Side-chain changes in a minibinder against a DUF3892 domain-containing protein from Bacilli

The binder covers a patch of the DUF3892 domain-containing protein where a helix, several strand residues and the adjoining loops meet. Aromatic and aliphatic side chains share this surface with acidic residues and serines. The binder is an 82-residue helical miniprotein that meets it mainly through its second helix. All structures and outcomes here are computed, so each shift in binding is a prediction and not a measurement.

Target sequence: MIYADKITFNRGDEKRLETIVRIHLFSTSGEGISGWYYKEDINEWLHENSYKIVVYIDPYPELIPVDGDNVKYVRSSKDDTEEDNLLKLDTYYEKQ

Starting binder sequence: QTREEREKEIVRLAKKEVKKLKKQFKKALKKKDYDKAEEIIAQVYLLAKREGHKLKPKSPSHKELEKFAEKSMKELKKLLAQ

Predicted starting complex, target first:
Amino acid sequence: MIYADKITFNRGDEKRLETIVRIHLFSTSGEGISGWYYKEDINEWLHENSYKIVVYIDPYPELIPVDGDNVKYVRSSKDDTEEDNLLKLDTYYEKQ
Amino acid sequence: QTREEREKEIVRLAKKEVKKLKKQFKKALKKKDYDKAEEIIAQVYLLAKREGHKLKPKSPSHKELEKFAEKSMKELKKLLAQ
């Protein structure tokens, strides 16, 4: 199982799904994957592969690729809350 | 010391990690653990992307890693389909 547990933004950007820069992934079955990945690479992978990535917040909703007009990003599958579970993850800032 | 030397080392280490993942993939197939085998394919793809971002776009090292990853992905997907 591959989990997303942290996200980054650029300082000064509004915190939205479209402005996430990188997502931290880890796996329970392999240490080599642990690290930070650009949202665009995750988007591309999700379009090409059936293996799921889930948000590390119960109930572990899957990531879904979203192709906006000028940005490729990801969202989590919707739950009962208004805020996407991906945005609830621990937040960090890109190094300038 | 040079950027080219740093890039070659990044590629060498990335290939080493992919080869370890290929061994784990074959072991998973022997055990008929197809979920782990599919996860390892994802790991190869994502590792290649993560390490590729450390390389200058279209440099010889970037092209080398990209070709190696594409070949590796095709090999693993073919084995899984059998």
């Amino acid at each position: 199982m591959i989990y997303a547990d942290k996200i980054t933004f650029n300082r000064g950007d509004e915190k939205r799904l479209e402005t996430i820069v990188r997502i931290h992934l880890f796996s329970t079955s392999g240490e080599g994957i642990s690290g930070w990945y650009y949202k665009e690479d995750i988007n591309e992978w999700l379009h090409e592969n059936s293996y799921k990535i889930v948000v590390y917040i119960d109930p572990y909703p899957e990531l879904i690729p979203v192709d906006g007009d000028n940005v490729k990003y990801v969202r989590s599958s919707k739950d009962d809350t208004e805020e996407d579970n991906l945005l609830k993850l621990d937040t960090y800032y890109e190094k300038q | 010391q040079t950027r080219e030397e740093r890039e070659k080392e990044i590629v060498r280490l990335a290939k080493k990690e992919v080869k370890k993942l290929k061994k784990q993939f074959k072991k998973a197939l022997k055990k008929k653990d197809y979920d782990k085998a599919e996860e390892i394919i994802a790991q190869v793809y994502l590792l290649a992307k993560r390490e590729g971002h450390k390389l200058k776009p279209k440099s010889p090292s970037h092209k080398e890693l990209e070709k190696f990853a594409e070949k590796s992905m095709k090999e693993l997907k073919k084995l899984l389909a059998q």

Each mutant is made from the current lead, initially the starting binder, and compared with it. All changes are to binder residues.

The first mutant carries E39R and Q43S, both in helix 2, and ranks lower than the starting binder. Binder E39 hydrogen-bonds to the target's M1 backbone and to S27, S29 and Y51. Arginine keeps the last two bonds and adds a salt bridge to target E31, but gives up M1 and S27. Serine at 43 only grazes target I33, against which the glutamine rests, and binder R50 loses its bonds to the backbone of target G32 and I33. The new salt bridge seems not to repay these losses, though the two changes cannot be judged separately.

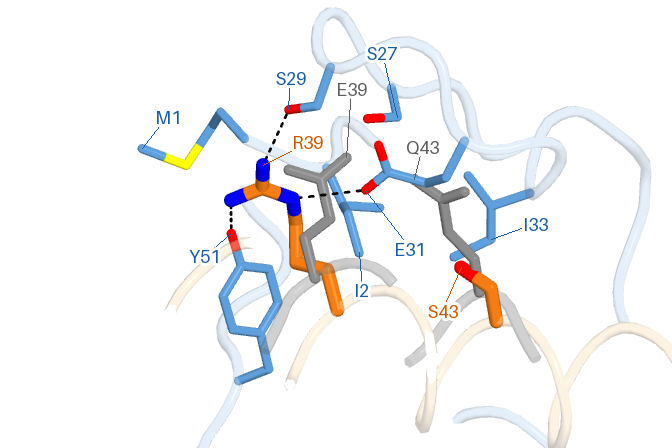
E39R and Q43S near target M1, S27, S29, E31, I33 and Y51, with old side chains in gray, new ones in orange and target residues in blue. Each close-up shows one of several predicted models, with close polar atoms joined by dashes; the text follows the consensus of the predictions, so the two can differ.

With L47N and H53N, the design scores below the current lead. Binder position 47 lies at the fringe of target G32 and Y37 with either side chain, and asparagine at 53 preserves the histidine's contact with target Y38 and its hydrogen bond to D41. The contacts therefore do not explain the drop. Asparagine is a poor helix former, and two of them may unsettle helix 2.

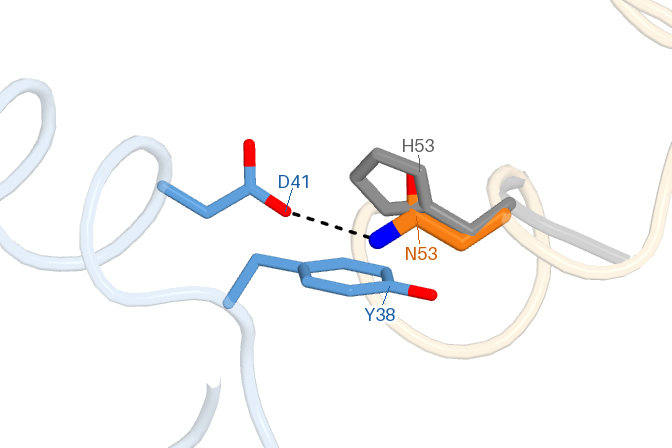
H53N beside target Y38 and D41.

The pair D35F and Q43A comes out ahead in the prediction. Where the binder's aspartate hardly reaches target Y51, phenylalanine lies against it, and alanine at 43 retains the contact with target I33. Nearby, binder E39 trades packing against target M1 for I33, binder Y45 gains a bond to the backbone of target D41, and binder R50 loses its bonds to target G32 and I33. The added aromatic contact or a small, helix-favoring residue beside the isoleucine could each account for the gain. Both changes are carried forward.

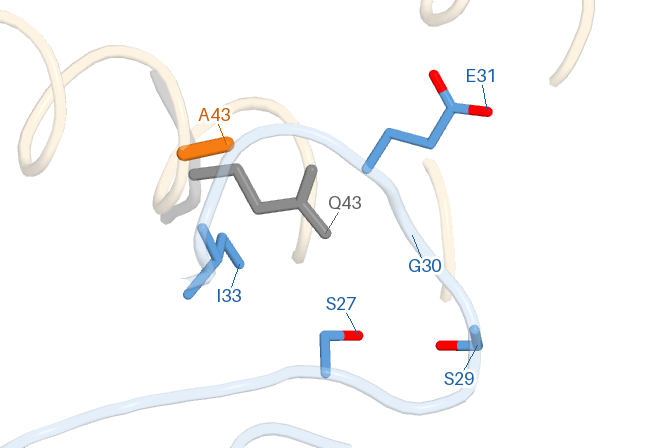
Q43A with target S27, S29, G30, E31 and I33.

K36H, made on this new lead, underperforms in silico. The binder's lysine donates a hydrogen bond to the backbone of target S29, whereas histidine rests against S29 and E31 without one. A long, positively charged side chain probably suits this acidic loop better, and K36 stays.

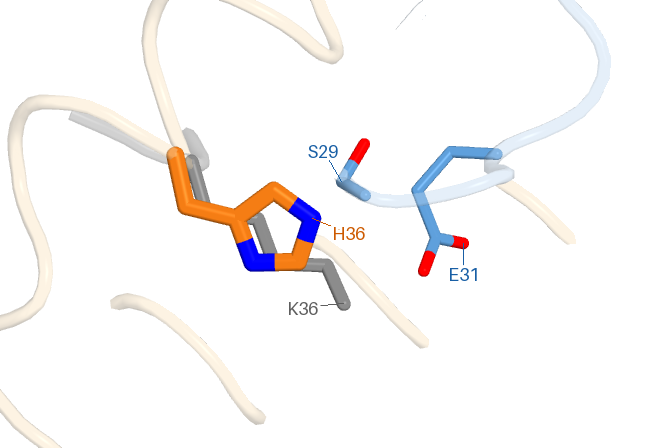
K36H next to target S29 and E31.

Introducing Y45E and H53E together gives a mutant that ranks far lower. In the current lead, binder Y45 lies against target E44 and W45 and hydrogen-bonds to E44 and the D41 backbone, while binder H53 touches target Y38 and bonds to D41. The mutant cannot be placed reliably on the target, so its contacts are unknown. Repulsion is a likely cause, since both new carboxylates would face the acidic side of the target helix.

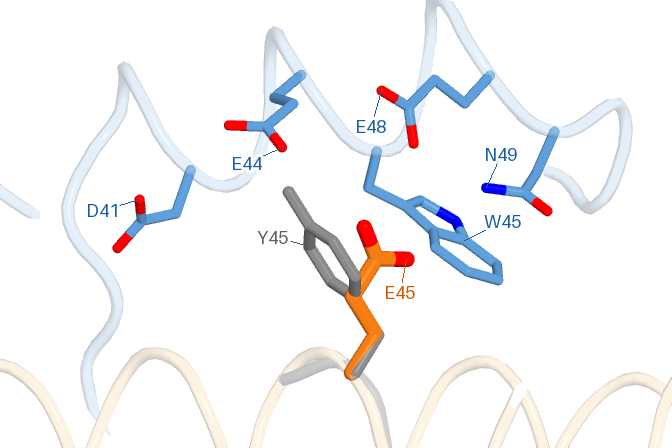
Y45E, with the mutant overlaid on the current lead's pose, near target D41, E44, W45, E48 and N49.

The single change Y45F scores far above the current lead and replaces it. Removing the hydroxyl eliminates the hydrogen bonds to target E44 and the D41 backbone, while the ring remains against E44 and W45. The ring thus appears to be what matters at this position. One possible reading is that the hydroxyl's bonds do not repay the cost of stripping away its water. A hydrogen bond in a model is not always worth keeping.

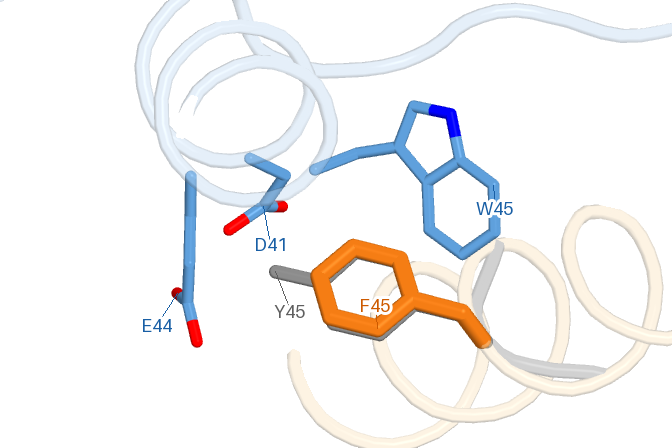
Y45F with target D41, E44 and W45.

H53K is predicted to diminish binding sharply. Lysine still touches target Y38, and it forms a salt bridge with target D41 in place of the histidine's hydrogen bond, so the contacts alone do not account for the loss. The compact imidazole may fit between these residues better than a flexible chain whose charge is costly to shield from water. H53 is retained.

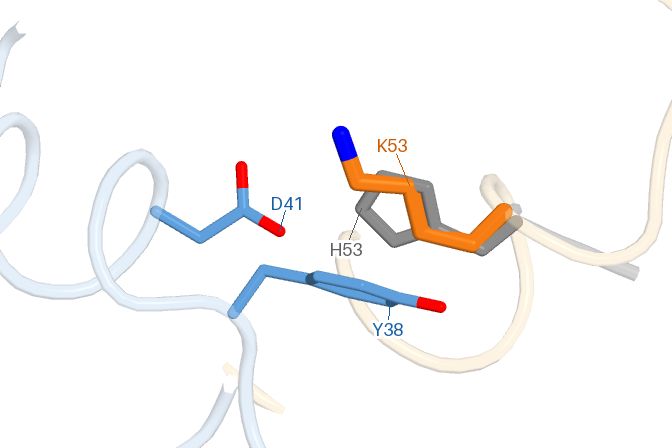
H53K alongside target Y38 and D41.

Enlarging the aromatic side chain at position 35, with F35W, leaves the ranking about where it was. Tryptophan keeps the contact with target Y51, adds a hydrogen bond to it and reaches target M1. These extra contacts at the rim of the site bring no clear predicted benefit, and the current lead is unchanged.

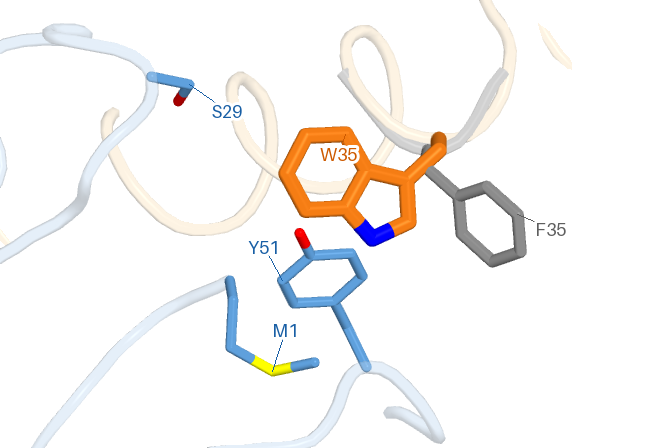
F35W near target M1, S29 and Y51.

A mutant combining F35D and L46F outperforms the current lead in silico. Leucine at binder position 46 contacts only target Y37 in the lead, but phenylalanine reaches L25, Y37, I42, W45 and I53, a hydrophobic cluster drawn from strand, helix and loop. Position 35 returns to its original aspartate and largely lets go of target Y51. Binder E39 shifts its packing from target I33 back to M1, and binder R50 loses a hydrogen bond to target Y37. Better filling of the cluster is the most plausible source of the gain, although neither change is tested alone. Both enter the current lead.

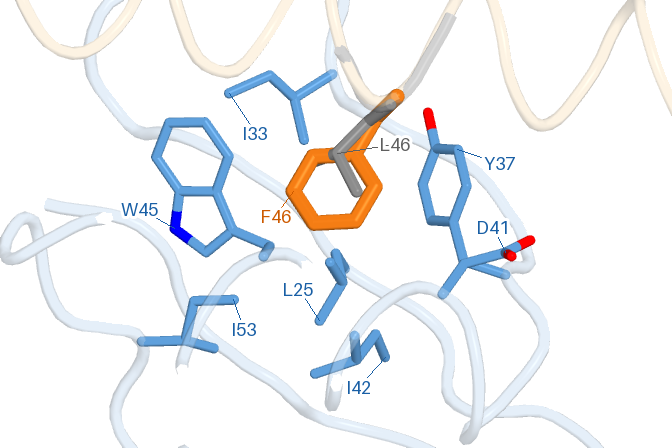
L46F among target L25, I33, Y37, I42, W45 and I53.

I40L with K77E scores level with the current lead. Leucine at 40 mostly withdraws from target E31, and glutamate at 77, in binder helix 3, loses the lysine's hydrogen bond to target N49. Both contacts seem to be peripheral and dispensable. Neither change is kept.

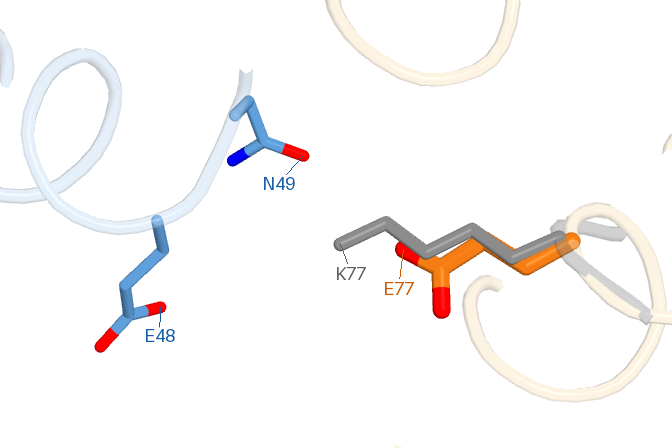
K77E close to target E48 and N49.

The conservative pair E39D and I41L also makes no clear difference to predicted binding. Aspartate maintains the hydrogen bonds to the target's M1 backbone, S27, S29 and Y51 and adds others to T28 and the S29 backbone, but no longer packs against M1 and I2. Leucine at 41 meets target W45 as isoleucine does. Binder D35, A43 and F46 pick up contacts with target Y51, G32 and I33, respectively. The polar site appears to accept a carboxylate of either length, and the current lead stands.

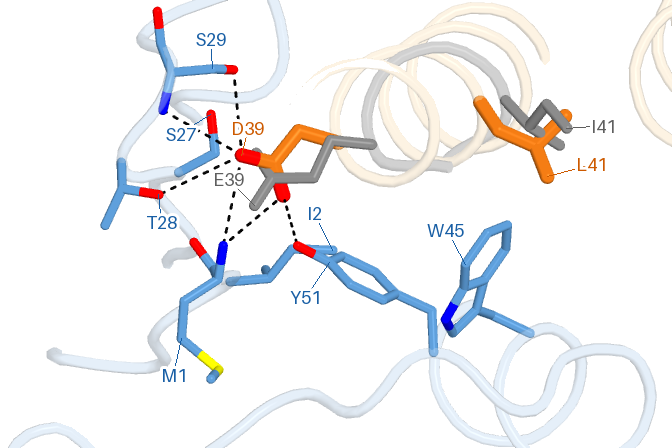
E39D and I41L with target M1, I2, S27, T28, S29, W45 and Y51.

R3Q, in binder helix 1, ranks alongside the current lead. Neither arginine nor glutamine makes a lasting contact with the target, consistent with the neutral result, and the change is not adopted.

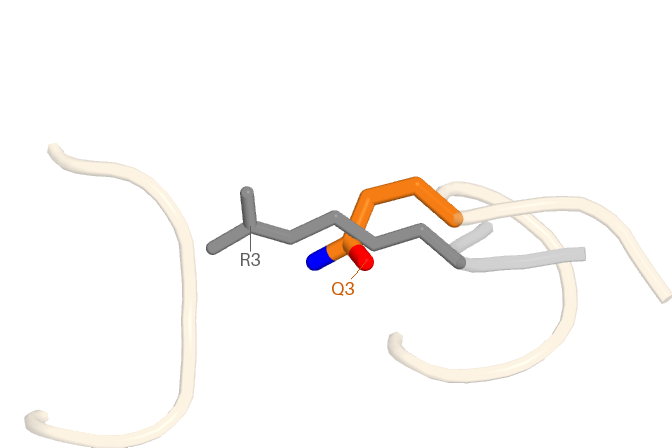
R3Q, with no target residue near enough to be drawn.

When A43V is paired with F46R, the mutant falls far behind in the prediction. In the current lead, binder A43 sits against target I33 and binder F46 occupies the hydrophobic cluster. No dependable binding arrangement emerges for the mutant. Arginine would bring a charge into a largely nonpolar site, which is the likelier problem, but the branched valine could also crowd the target loop around I33.

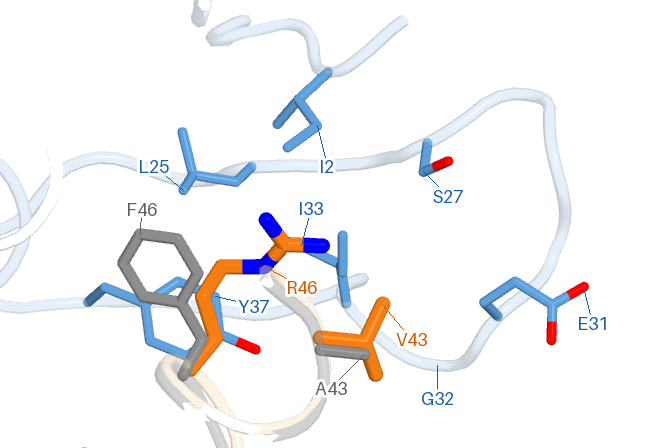
F46R and A43V, with the mutant overlaid on the current lead's pose, near target I2, L25, S27, E31, G32, I33 and Y37.

The combination of D35H and K49L scores far below the current lead. Histidine at 35, like aspartate, scarcely meets target Y51. Leucine at 49 stays against target D41 but cannot form the lysine's salt bridge with target E44. Because position 35 accommodates quite different side chains in other mutants, the lost charge pair is the more probable cause, though it is not isolated here.

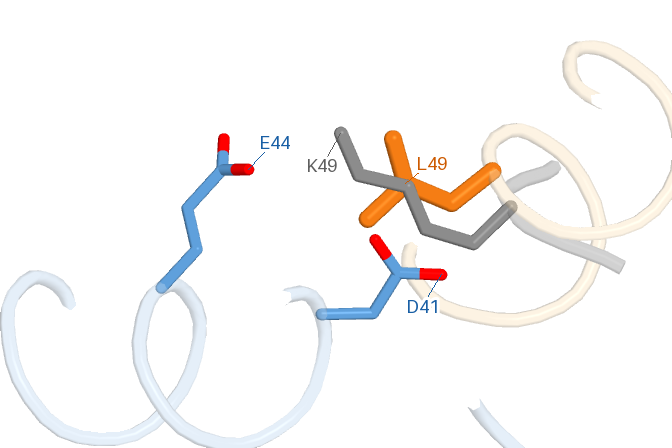
K49L opposite target D41 and E44.

Reversing a charge with E38R neither boosts nor diminishes predicted binding appreciably. Both side chains lie against target Y51, perhaps through their aliphatic stems, which would explain why the terminal charge matters little. The current lead keeps E38.

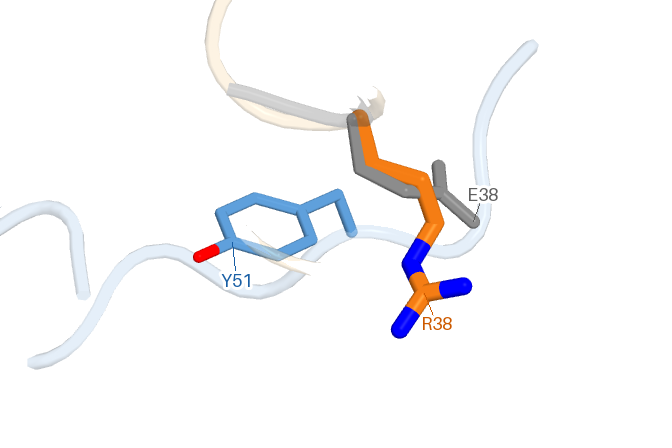
E38R beside target Y51.

A42V and F45W, which both add bulk, together rank lower. Valine extends the alanine's contact with target W45 to I2 and Y51, and the binder's new tryptophan touches target D41 as well as E44 and W45. However, binder I41 loses its contact with target W45, and binder K77 its hydrogen bond to target N49. The larger side chains may prop the binder away from the target helix, and either could be responsible.

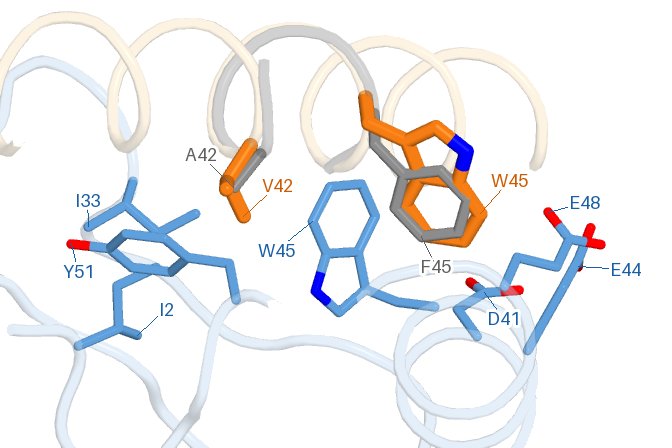
F45W and A42V amid target I2, D41, E44, W45 and Y51.

The mutant carrying R3Q and A48L comes out even with the current lead. Neither position holds a stable contact with the target before or after the change. Binder K77 gains a hydrogen bond to the backbone of target E48 without evident effect, and the changes are set aside.

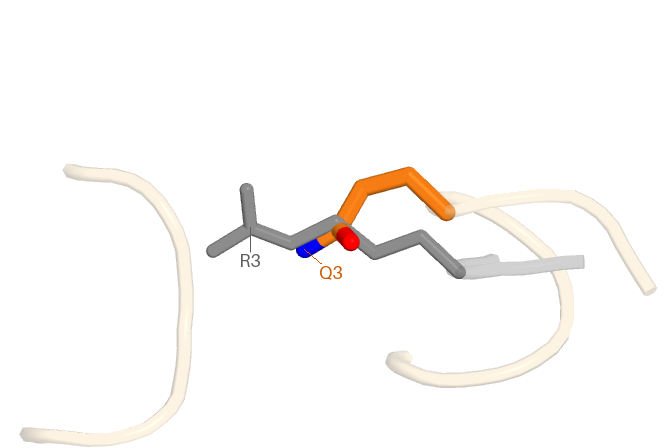
R3Q in the R3Q and A48L mutant, with no target residue close enough to appear.

The best design overall is the one produced by F35D and L46F. It differs from the starting binder by Q43A, Y45F and L46F, position 35 having returned to aspartate. It ranks far higher than the start, and its interface is predicted with confidence.

Final binder sequence: QTREEREKEIVRLAKKEVKKLKKQFKKALKKKDYDKAEEIIAAVFFLAKREGHKLKPKSPSHKELEKFAEKSMKELKKLLAQ

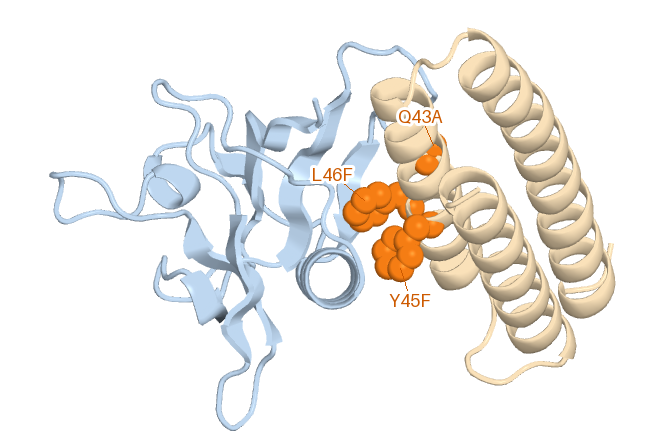
The whole final complex, with the target in pale blue, the binder in pale orange and the side chains from Q43A, Y45F and L46F as orange spheres.

Against this target, the predictions favor a helix with a nonpolar center and specific polar residues on either side. At the center, binder position 45 does best with phenylalanine against target E44 and W45, the clearest single gain. Phenylalanine at 46 reaches the target cluster of L25, Y37, I42, W45 and I53, and alanines at 42 and 43 lie against target W45 and I33, although these preferences rest on paired changes. On one side, the favored binder residues are a carboxylate at 39, for the target's M1 backbone, S27, S29 and Y51, and lysine at 36, near target E31. On the other, they are lysine at 49, for target E44, and histidine at 53, for target Y38 and D41. Binder positions 3, 35, 38, 40, 41, 48 and 77 appear more tolerant.

The predictions disfavor tyrosine at binder position 45, lysine at 53 and histidine at 36. Mutants with paired changes also argue against acidic residues facing target D41 and E44, arginine at binder position 39 or 46, added bulk around 42, 43 and 45, asparagines at 47 and 53, and loss of the positive charge at 49. Extra contacts, hydrogen bonds or salt bridges do not by themselves raise predicted binding on this surface.